Designing a minibinder against a Flavobacteriales BamD-like protein

The surface this binder covers is built mostly from helices, with aliphatic and aromatic side chains lying among acidic and basic ones. It belongs to an outer membrane lipoprotein BamD-like domain-containing protein from Flavobacteriales.

The target sequence, which may be one domain of that protein: MRKRYLFLLTVIAGMSCKNDISQAEKIINTNESFLDYQNKLEIFERAAKKSKSDSLWSRYKMASADLQAQIPGRALFSIRNYMDVFDSLPHSQEAAISLLSAAVVFEDELNDQTRALKTIQLLLDNYPNTKIAFRAEKYRDLVAMGNDSLVLEKIHNWQTKRN

The starting minibinder, 70 residues long: MEEEAEAAIAAYSNPGARRRLRRLLEAAPSISYPEFLRRAFDSDDFDEYFEPAYFYWRLHIGRRLDRARQ

Computed backbone of the complex, before any changes:
């Protein structure tokens, strides 16, 4: 009786570890809609904690940050999670991508041009002469433009160019 | 897809860039804003592709999706 009980608990614990990572991958790959956002966040955080590599850890931290960017009132938590990837893995490709992503949250969710530009500059300073840095210079220039009237003018010019 | 999106897509002469922009704009309602821009960043045709995607998204997709989530 006690041996079977201990065996069952061991199997359940092992399945729970695989289940969390498997569930996280299912959410990421299929954009599964059966779970609410809080349950998805908990799955990502548990999967990150159970990750056996820096690559998996950063993947699940970024997935949590991406989800929180979509939830009203959680923009700063989203940015914190992106910055955690940069702080923890500063030499990784994921760190540069996380800085870009944090800048997007500052620009769009918080409407904070100044902090978005500072975050882009941090990317440029830490990852010079990289493909992502050259592209981030273009994004910086677009963020710095700032004026919706100028953006609408650009769109209008594309429409008239077609004709 | 809206008339403005089709106009932005049609402004490109590069058929590959048009297909990628169309796929990105079709995905936009179901992905996060950081993921939208990361996909635009990662395009093989970035120099010709990113600016229209950014402006369309900024005016028509991103801000509306944020407000709808409040």
């Amino acid at each position: 009786m006690r041996k079977r009980y201990l065996f069952l608990l061991t199997v359940i614990a092992g399945m729970s570890c695989k289940n969390d990572i498997s569930q996280a991958e299912k959410i990421i790959n299929t954009n599964e809609s059966f779970l609410d956002y809080q349950n998805k966040l908990e799955i990502f955080e548990r999967a990150a904690k159970k990750s056996k590599s820096d690559s998996l850890w950063s993947r699940y931290k970024m997935a949590s940050a991406d989800l929180q960017a979509q939830i009203p009132g959680r923009a700063l938590f989203s940015i914190r999670n992106y910055m955690d990837v940069f702080d923890s893995l500063p030499h990784s490709q994921e760190a540069a991508i996380s800085l870009l992503s944090a800048a997007v949250v500052f620009e769009d969710e918080l409407n904070d041009q100044t902090r978005a530009l500072k975050t882009i500059q941090l990317l440029l300073d830490n990852y010079p002469n990289t493909k992502i840095a050259f592209r981030a210079e273009k994004y910086r220039d677009l963020v710095a433009m700032g004026n919706d009237s100028l953006v609408l003018e650009k769109i209008h010019n594309w429409q008239t160019k077609r004709n | 897809m809206e008339e403005e999106a089709e106009a932005a897509i049609a402004a490109y002469s590069n058929p590959g860039a048009r297909r990628r922009l169309r796929r990105l704009l079709e995905a936009a309602p179901s992905i996060s804003y950081p993921e939208f821009l990361r996909r635009a960043f990662d395009s093989d045709d970035f120099d010709e592709y990113f600016e229209p995607a950014y402006f369309y998204w900024r005016l028509h997709i991103g801000r509306r999706l944020d407000r709808a989530r409040q």

All structures and binding effects described here come from computation, and none has been measured. Each mutant is made from the working design, the best binder so far, and compared with it. Changes always refer to binder positions.

1. Would F41V make a stronger or weaker binder? Result: Far weaker, by prediction. Phe41, in binder helix 3, lies against the target's Leu100, Ile132, Arg135, Ala136 and Tyr139. Valine is probably too short to fill that pocket, though the mutant cannot be placed reliably on the target.

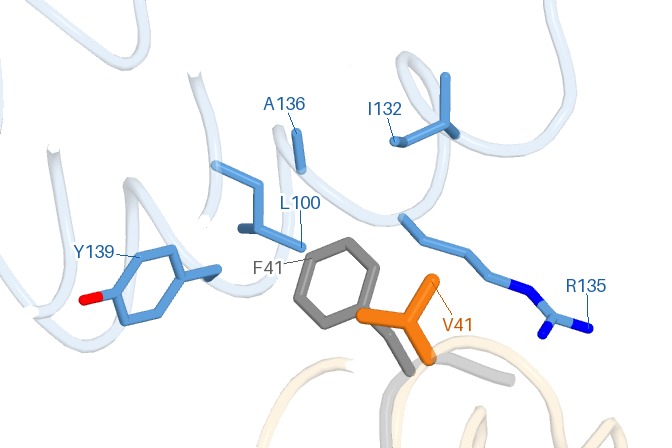
F41V overlaid on the earlier pose, with the old side chain gray, the new one orange, and target Leu100, Ile132, Arg135, Ala136 and Tyr139 blue. Each close-up shows one of several predicted models, with close polar atoms joined by dashes; the text goes by what most predictions agree on, which may be fewer bonds.

2. What happens to binding when the binder carries F46Q? Result: It probably deteriorates sharply. Phe46, in binder helix 4, rests on target Arg135 and Lys138, whose long carbon stems can support a ring. No trustworthy bound structure emerges, but flexible, polar glutamine may cover them poorly.

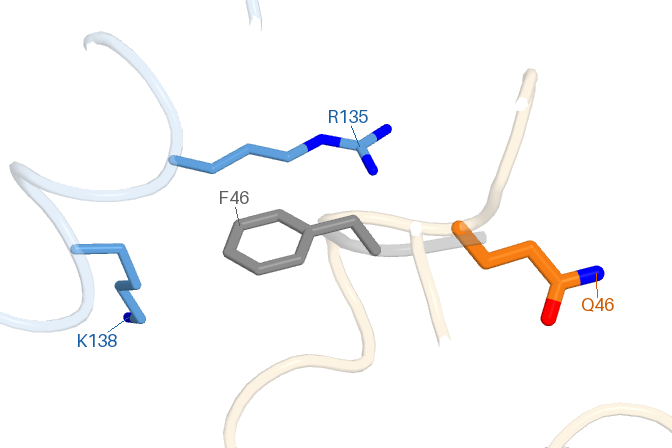
F46Q overlaid on the earlier pose, beside target Arg135 and Lys138.

3. Would F46W compromise the binder's hold? Result: Likely yes, and severely. Tryptophan keeps an aromatic ring available for target Arg135 and Lys138, yet the binder's placement becomes uncertain. The larger side chain may not fit.

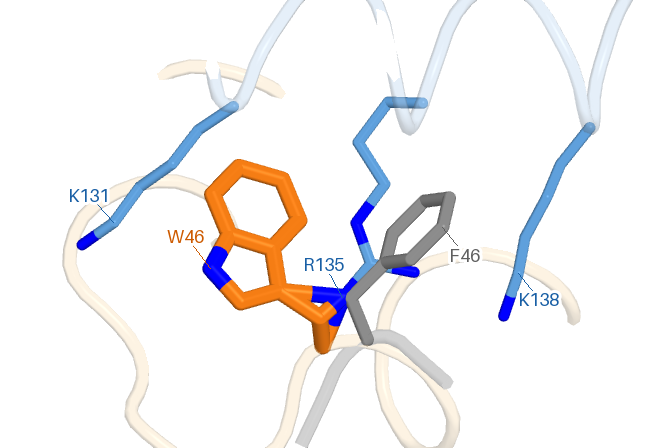
F46W with target Lys131, Arg135 and Lys138.

4. Is the binder stronger or weaker with E35Q/I61R? Result: Predicted to be stronger. In binder helix 3, Glu35 sits close to the like charge of target Asp66, while neutral glutamine can rest against it. In helix 4, Ile61 has no steady partner, but arginine forms a salt bridge with target Asp108 and hydrogen bonds to its backbone and to Asn111. Either change could be responsible, and both enter the working design.

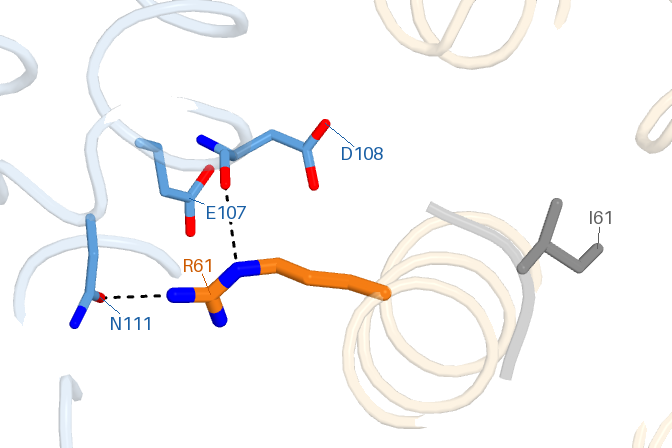
I61R with target Glu107, Asp108 and Asn111, the old binder overlaid on the new pose.

5. How does binding respond to R58K? Result: It probably stays level. Arg58, in binder helix 4, pairs with target Glu107 and Asp148 and touches Val151. Lysine pairs with Glu107 and Asp108 instead, suggesting that either positive side chain suits this acidic patch. Arginine stays.

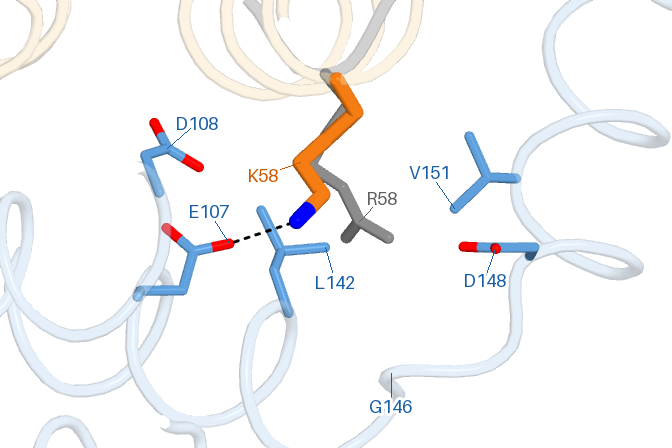
R58K among target Glu107, Asp108, Asp148 and Val151.

6. Would R38T/F46D loosen the hold on the target? Result: Probably, and by a lot. Arg38, in binder helix 3, pairs with target Asp66, touches Ile97 and hydrogen bonds to Ser101. Threonine lacks its charge and reach, while aspartate removes the ring at 46. Without a dependable bound structure, neither loss can be singled out.

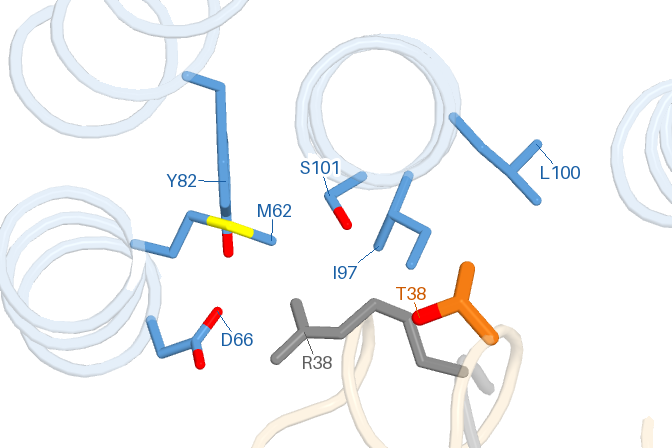
R38T near target Asp66, Ile97 and Ser101.

7. Would you expect a stronger or weaker binder from L37I? Result: Stronger, in the prediction. This helix 3 position keeps its contact with target Val104 and trades Tyr139 for Leu100. Branching closer to the backbone may fit this hydrophobic patch better. Ile37 joins the working design.

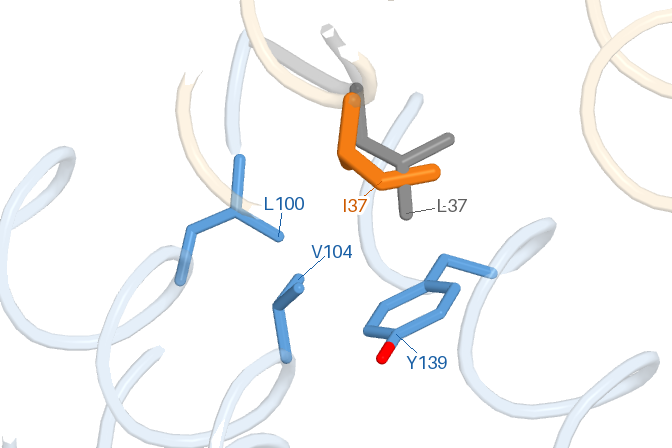
L37I with target Leu100, Val104 and Tyr139.

8. What does E4V do to binding? Result: Probably very little. Glu4, in binder helix 1, makes no lasting contact, whereas valine reaches target Ile155. That hydrophobic touch seems too peripheral to matter, and it is not kept.

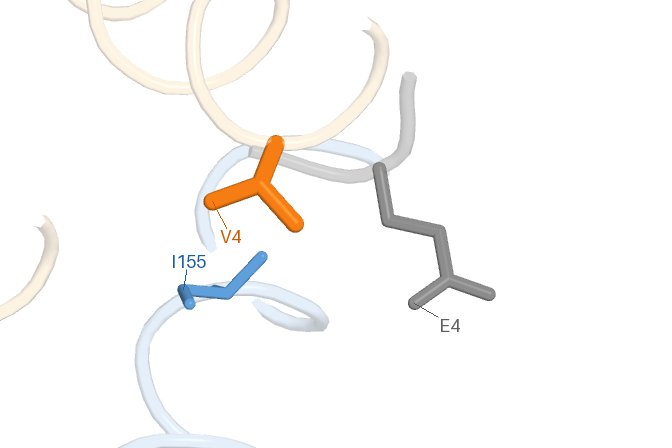
E4V beside target Ile155.

9. Would Y12Q/F55P compromise the hold? Result: Yes, it likely would. Binder loop position 12 has no steady target contact either way. In helix 4, proline keeps the contacts of Phe55 with target Val151, Lys154, Ile155 and Trp158 but loses Leu142 and Met145. Lost packing or helix strain could explain this, though Y12Q may contribute.

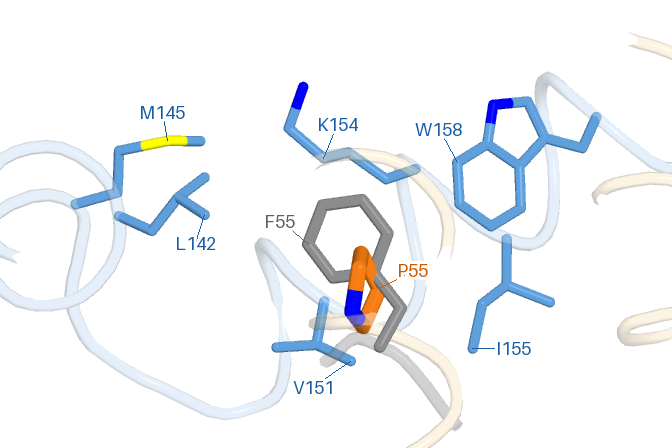
F55P with target Leu142, Met145, Val151, Lys154, Ile155 and Trp158.

10. Does combining E4V/R58K give a stronger or weaker binder? Result: Neither; predicted binding is comparable. Binder Val4 only grazes target Gln159, position 58 switches its salt bridge from target Asp148 to Glu107, and binder Arg61 gains a hydrogen bond to the backbone of target Asp108. Neither change is kept.

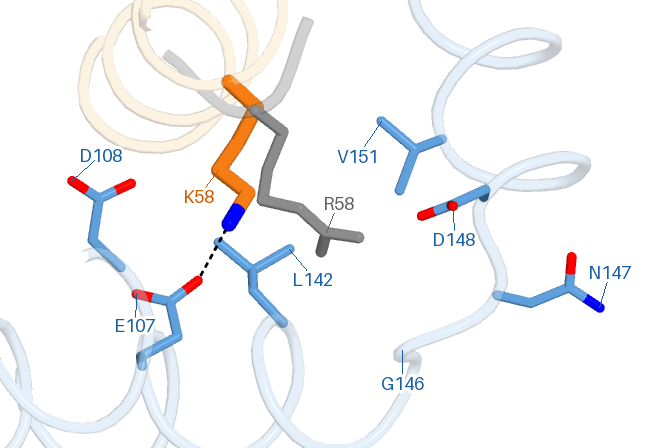
R58K near target Glu107, Asp108 and Asp148.

11. What happens to binding with P52I? Result: It probably improves. Both residues lie against target Trp158, and binder Arg61 gains a hydrogen bond to the backbone of target Asp108. That bond also appears in mutant 10 without benefit, so better coverage of the tryptophan or a steadier helix 4 seems a likelier cause. Ile52 is carried forward.

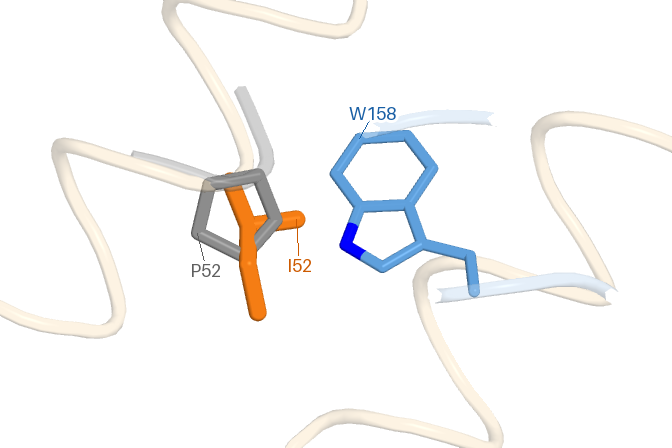
P52I beside target Trp158.

12. Would F41Y weaken the binder's grip? Result: Likely yes. Tyrosine adds hydrogen bonds to the backbone of target Ile132 and Ala136 but loses contact with Tyr139. Taken with the valine mutant, this suggests a pocket suited to a plain, nonpolar ring, where extra hydrogen bonds need not help.

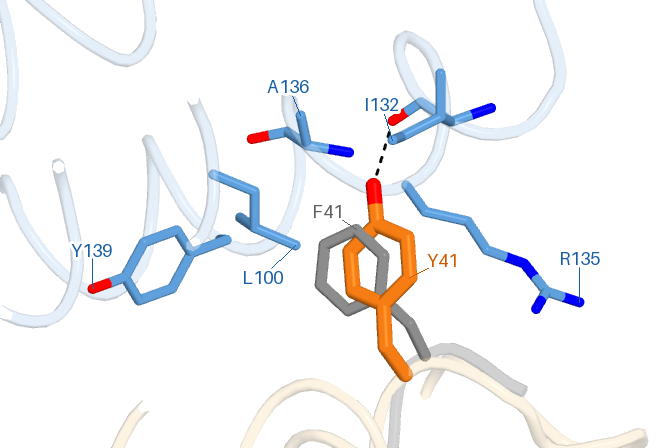
F41Y among target Leu100, Ile132, Arg135, Ala136 and Tyr139.

13. Is the binder stronger or weaker with F46Y? Result: Neither, as modelled. The ring still rests on target Arg135 and Lys138, and tyrosine adds a hydrogen bond to the Arg135 backbone. Unlike glutamine or tryptophan, it preserves the six-membered ring shape this site seems to prefer. Phe46 remains.

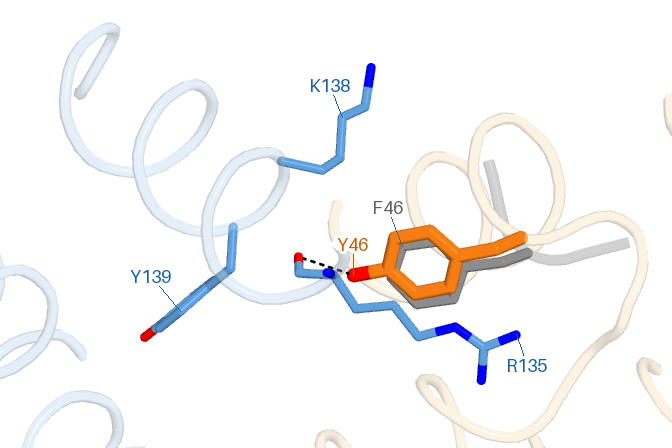
F46Y with target Arg135, Lys138 and Tyr139.

14. How does binding fare with I31T/I52S? Result: It probably falls steeply. Binder loop position 31 only brushes target Asn31 and Gln70, before and after. Small, polar Ser52 hardly reaches target Trp158, and binder Ala11 loses that contact too. Uncovering the tryptophan is a plausible cause, although I52S is not tested alone.

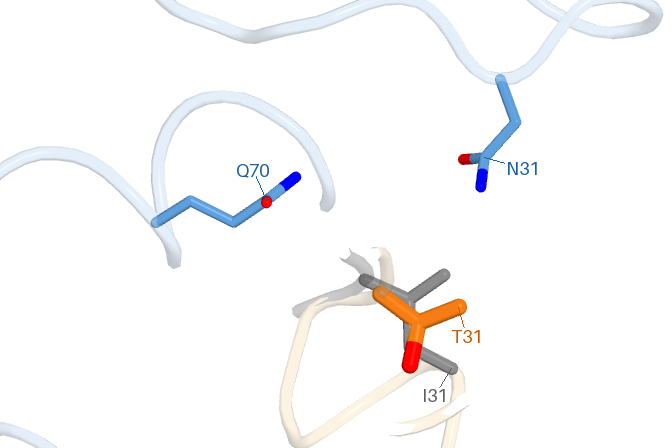
I31T near target Asn31 and Gln70.

15. Would R38Q compromise the hold? Result: Likely yes, and badly. Glutamine still touches target Ile97 and hydrogen bonds to Ser101, but the salt bridge to Asp66 disappears. That points to the positive charge as the key contribution of binder Arg38.

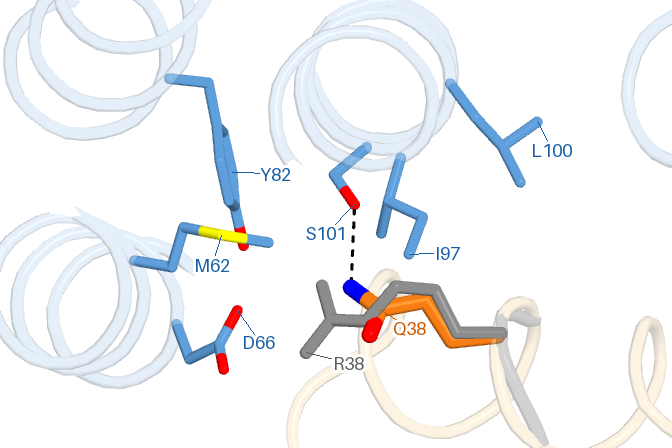
R38Q with target Asp66, Ile97 and Ser101.

16. Would S30R/Y33H make a stronger or weaker binder? Result: Neither; binding is expected to be similar. Binder loop position 30 still only skims the target. In helix 3, His33 gives up target Val104 but hydrogen bonds to Asp108. Binder Trp57 picks up target Val104 and Glu107, while binder Arg61 loses its bond to the Asp108 backbone. These shifts may cancel, and neither change is kept.

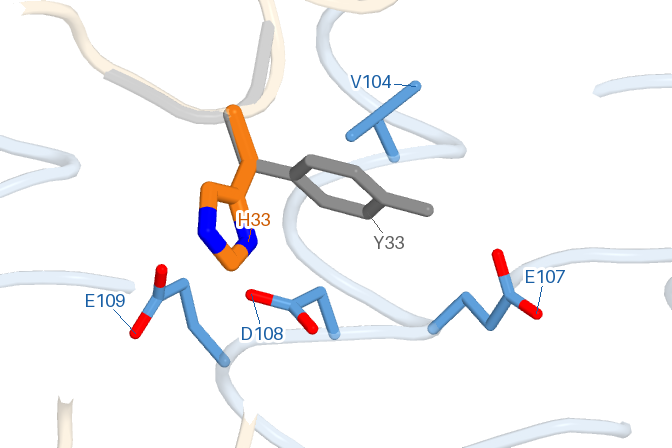
Y33H near target Val104, Glu107, Asp108 and Glu109.

17. What happens to binding with S32E/R64F? Result: It probably deteriorates greatly. Phenylalanine removes the salt bridge between Arg64, in binder helix 4, and target Asp108. In the binder's loop, Glu32 touches target Gln70 as serine does, but brings negative charge toward the Asp66 region. Either change could spoil the charge match.

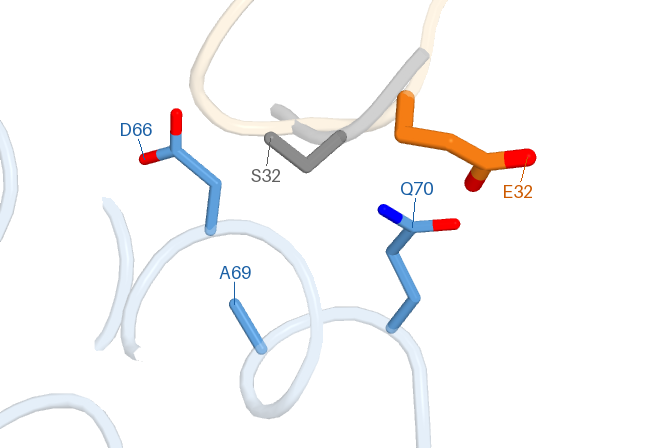
S32E with target Asp66, Ala69 and Gln70.

18. Would F41T/F46M loosen the hold? Result: Yes, a large loss is predicted. Of the pocket around binder Phe41, threonine reaches only target Arg135, and Met46 finds no steady partner. A new salt bridge from binder Asp47 to target Lys138 replaces the one from binder Glu51, and apparently cannot make up for the missing rings.

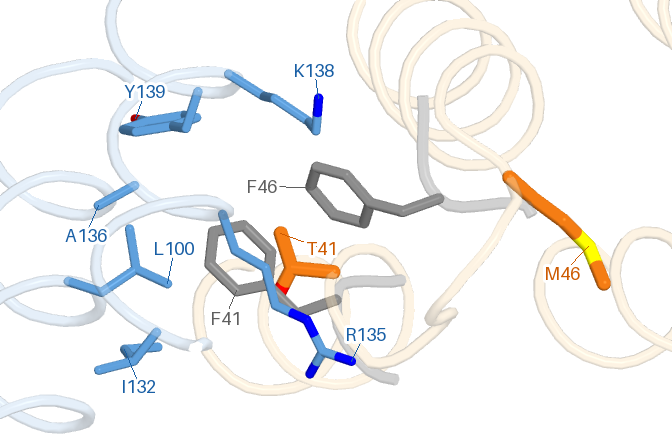
F41T/F46M with target Leu100, Ile132, Arg135, Ala136, Lys138 and Tyr139.

19. Is the binder stronger or weaker with S32N/E51D? Result: Predicted to be far weaker. In the binder's loop, Asn32 keeps target Gln70 and adds a hydrogen bond to the Asp66 backbone. In helix 4, Asp51 loses the salt bridges that glutamate makes with target Lys138 and Lys154. Binder Ala8 and Ala11 also leave target Trp158. Aspartate's shorter reach may be the cause, but the changes are not tested separately.

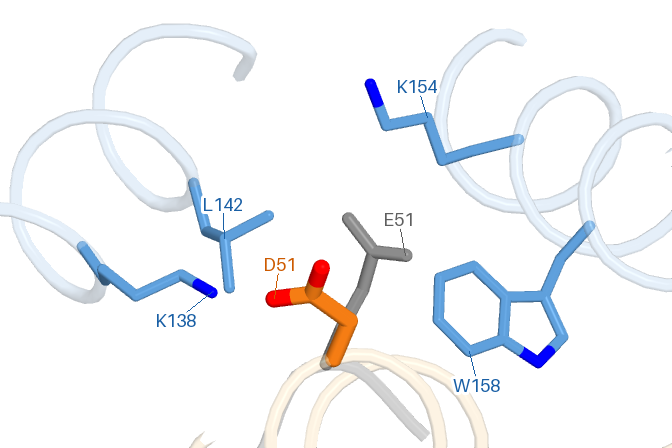
E51D among target Lys138, Leu142, Lys154 and Trp158.

The best design overall carries E35Q/L37I/P52I/I61R and is predicted to bind far better than the starting one.

Its sequence: MEEEAEAAIAAYSNPGARRRLRRLLEAAPSISYPQFIRRAFDSDDFDEYFEIAYFYWRLHRGRRLDRARQ

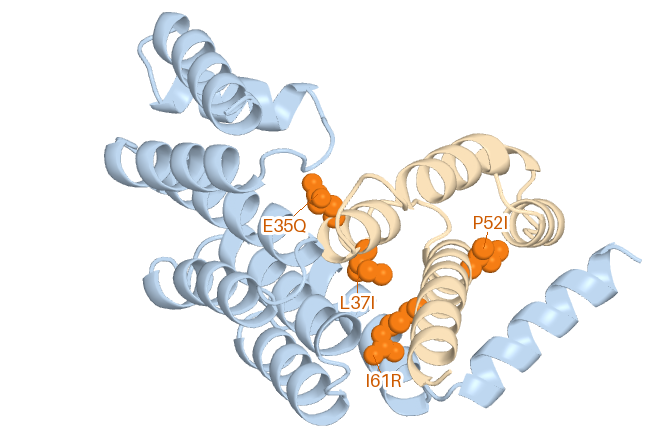
The final complex, with the target pale blue, the binder pale orange and the changed side chains as orange spheres.

What does this target want from a binder? The predictions favor nonpolar side chains of the right shape: phenylalanine at binder position 41, phenylalanine or tyrosine at 46, and isoleucine at both 37, against target Leu100 and Val104, and 52, against target Trp158. A paired change also supports keeping binder Phe55.

They favor matched charges too, most clearly binder Arg38 opposite target Asp66. Paired changes suggest neutral glutamine at binder position 35, arginines at 61 and 64 facing target Asp108, and glutamate at 51 reaching target Lys138 and Lys154. Binder position 58 accepts arginine or lysine.

On the binder, the predictions argue against shrinking the side chain at 41 or adding a hydroxyl to it, putting tryptophan or a nonaromatic residue at 46, and removing the charge at 38. With less certainty, they also disfavor proline at 55, serine at 52, aspartate at 51, glutamate at 32 and phenylalanine at 64.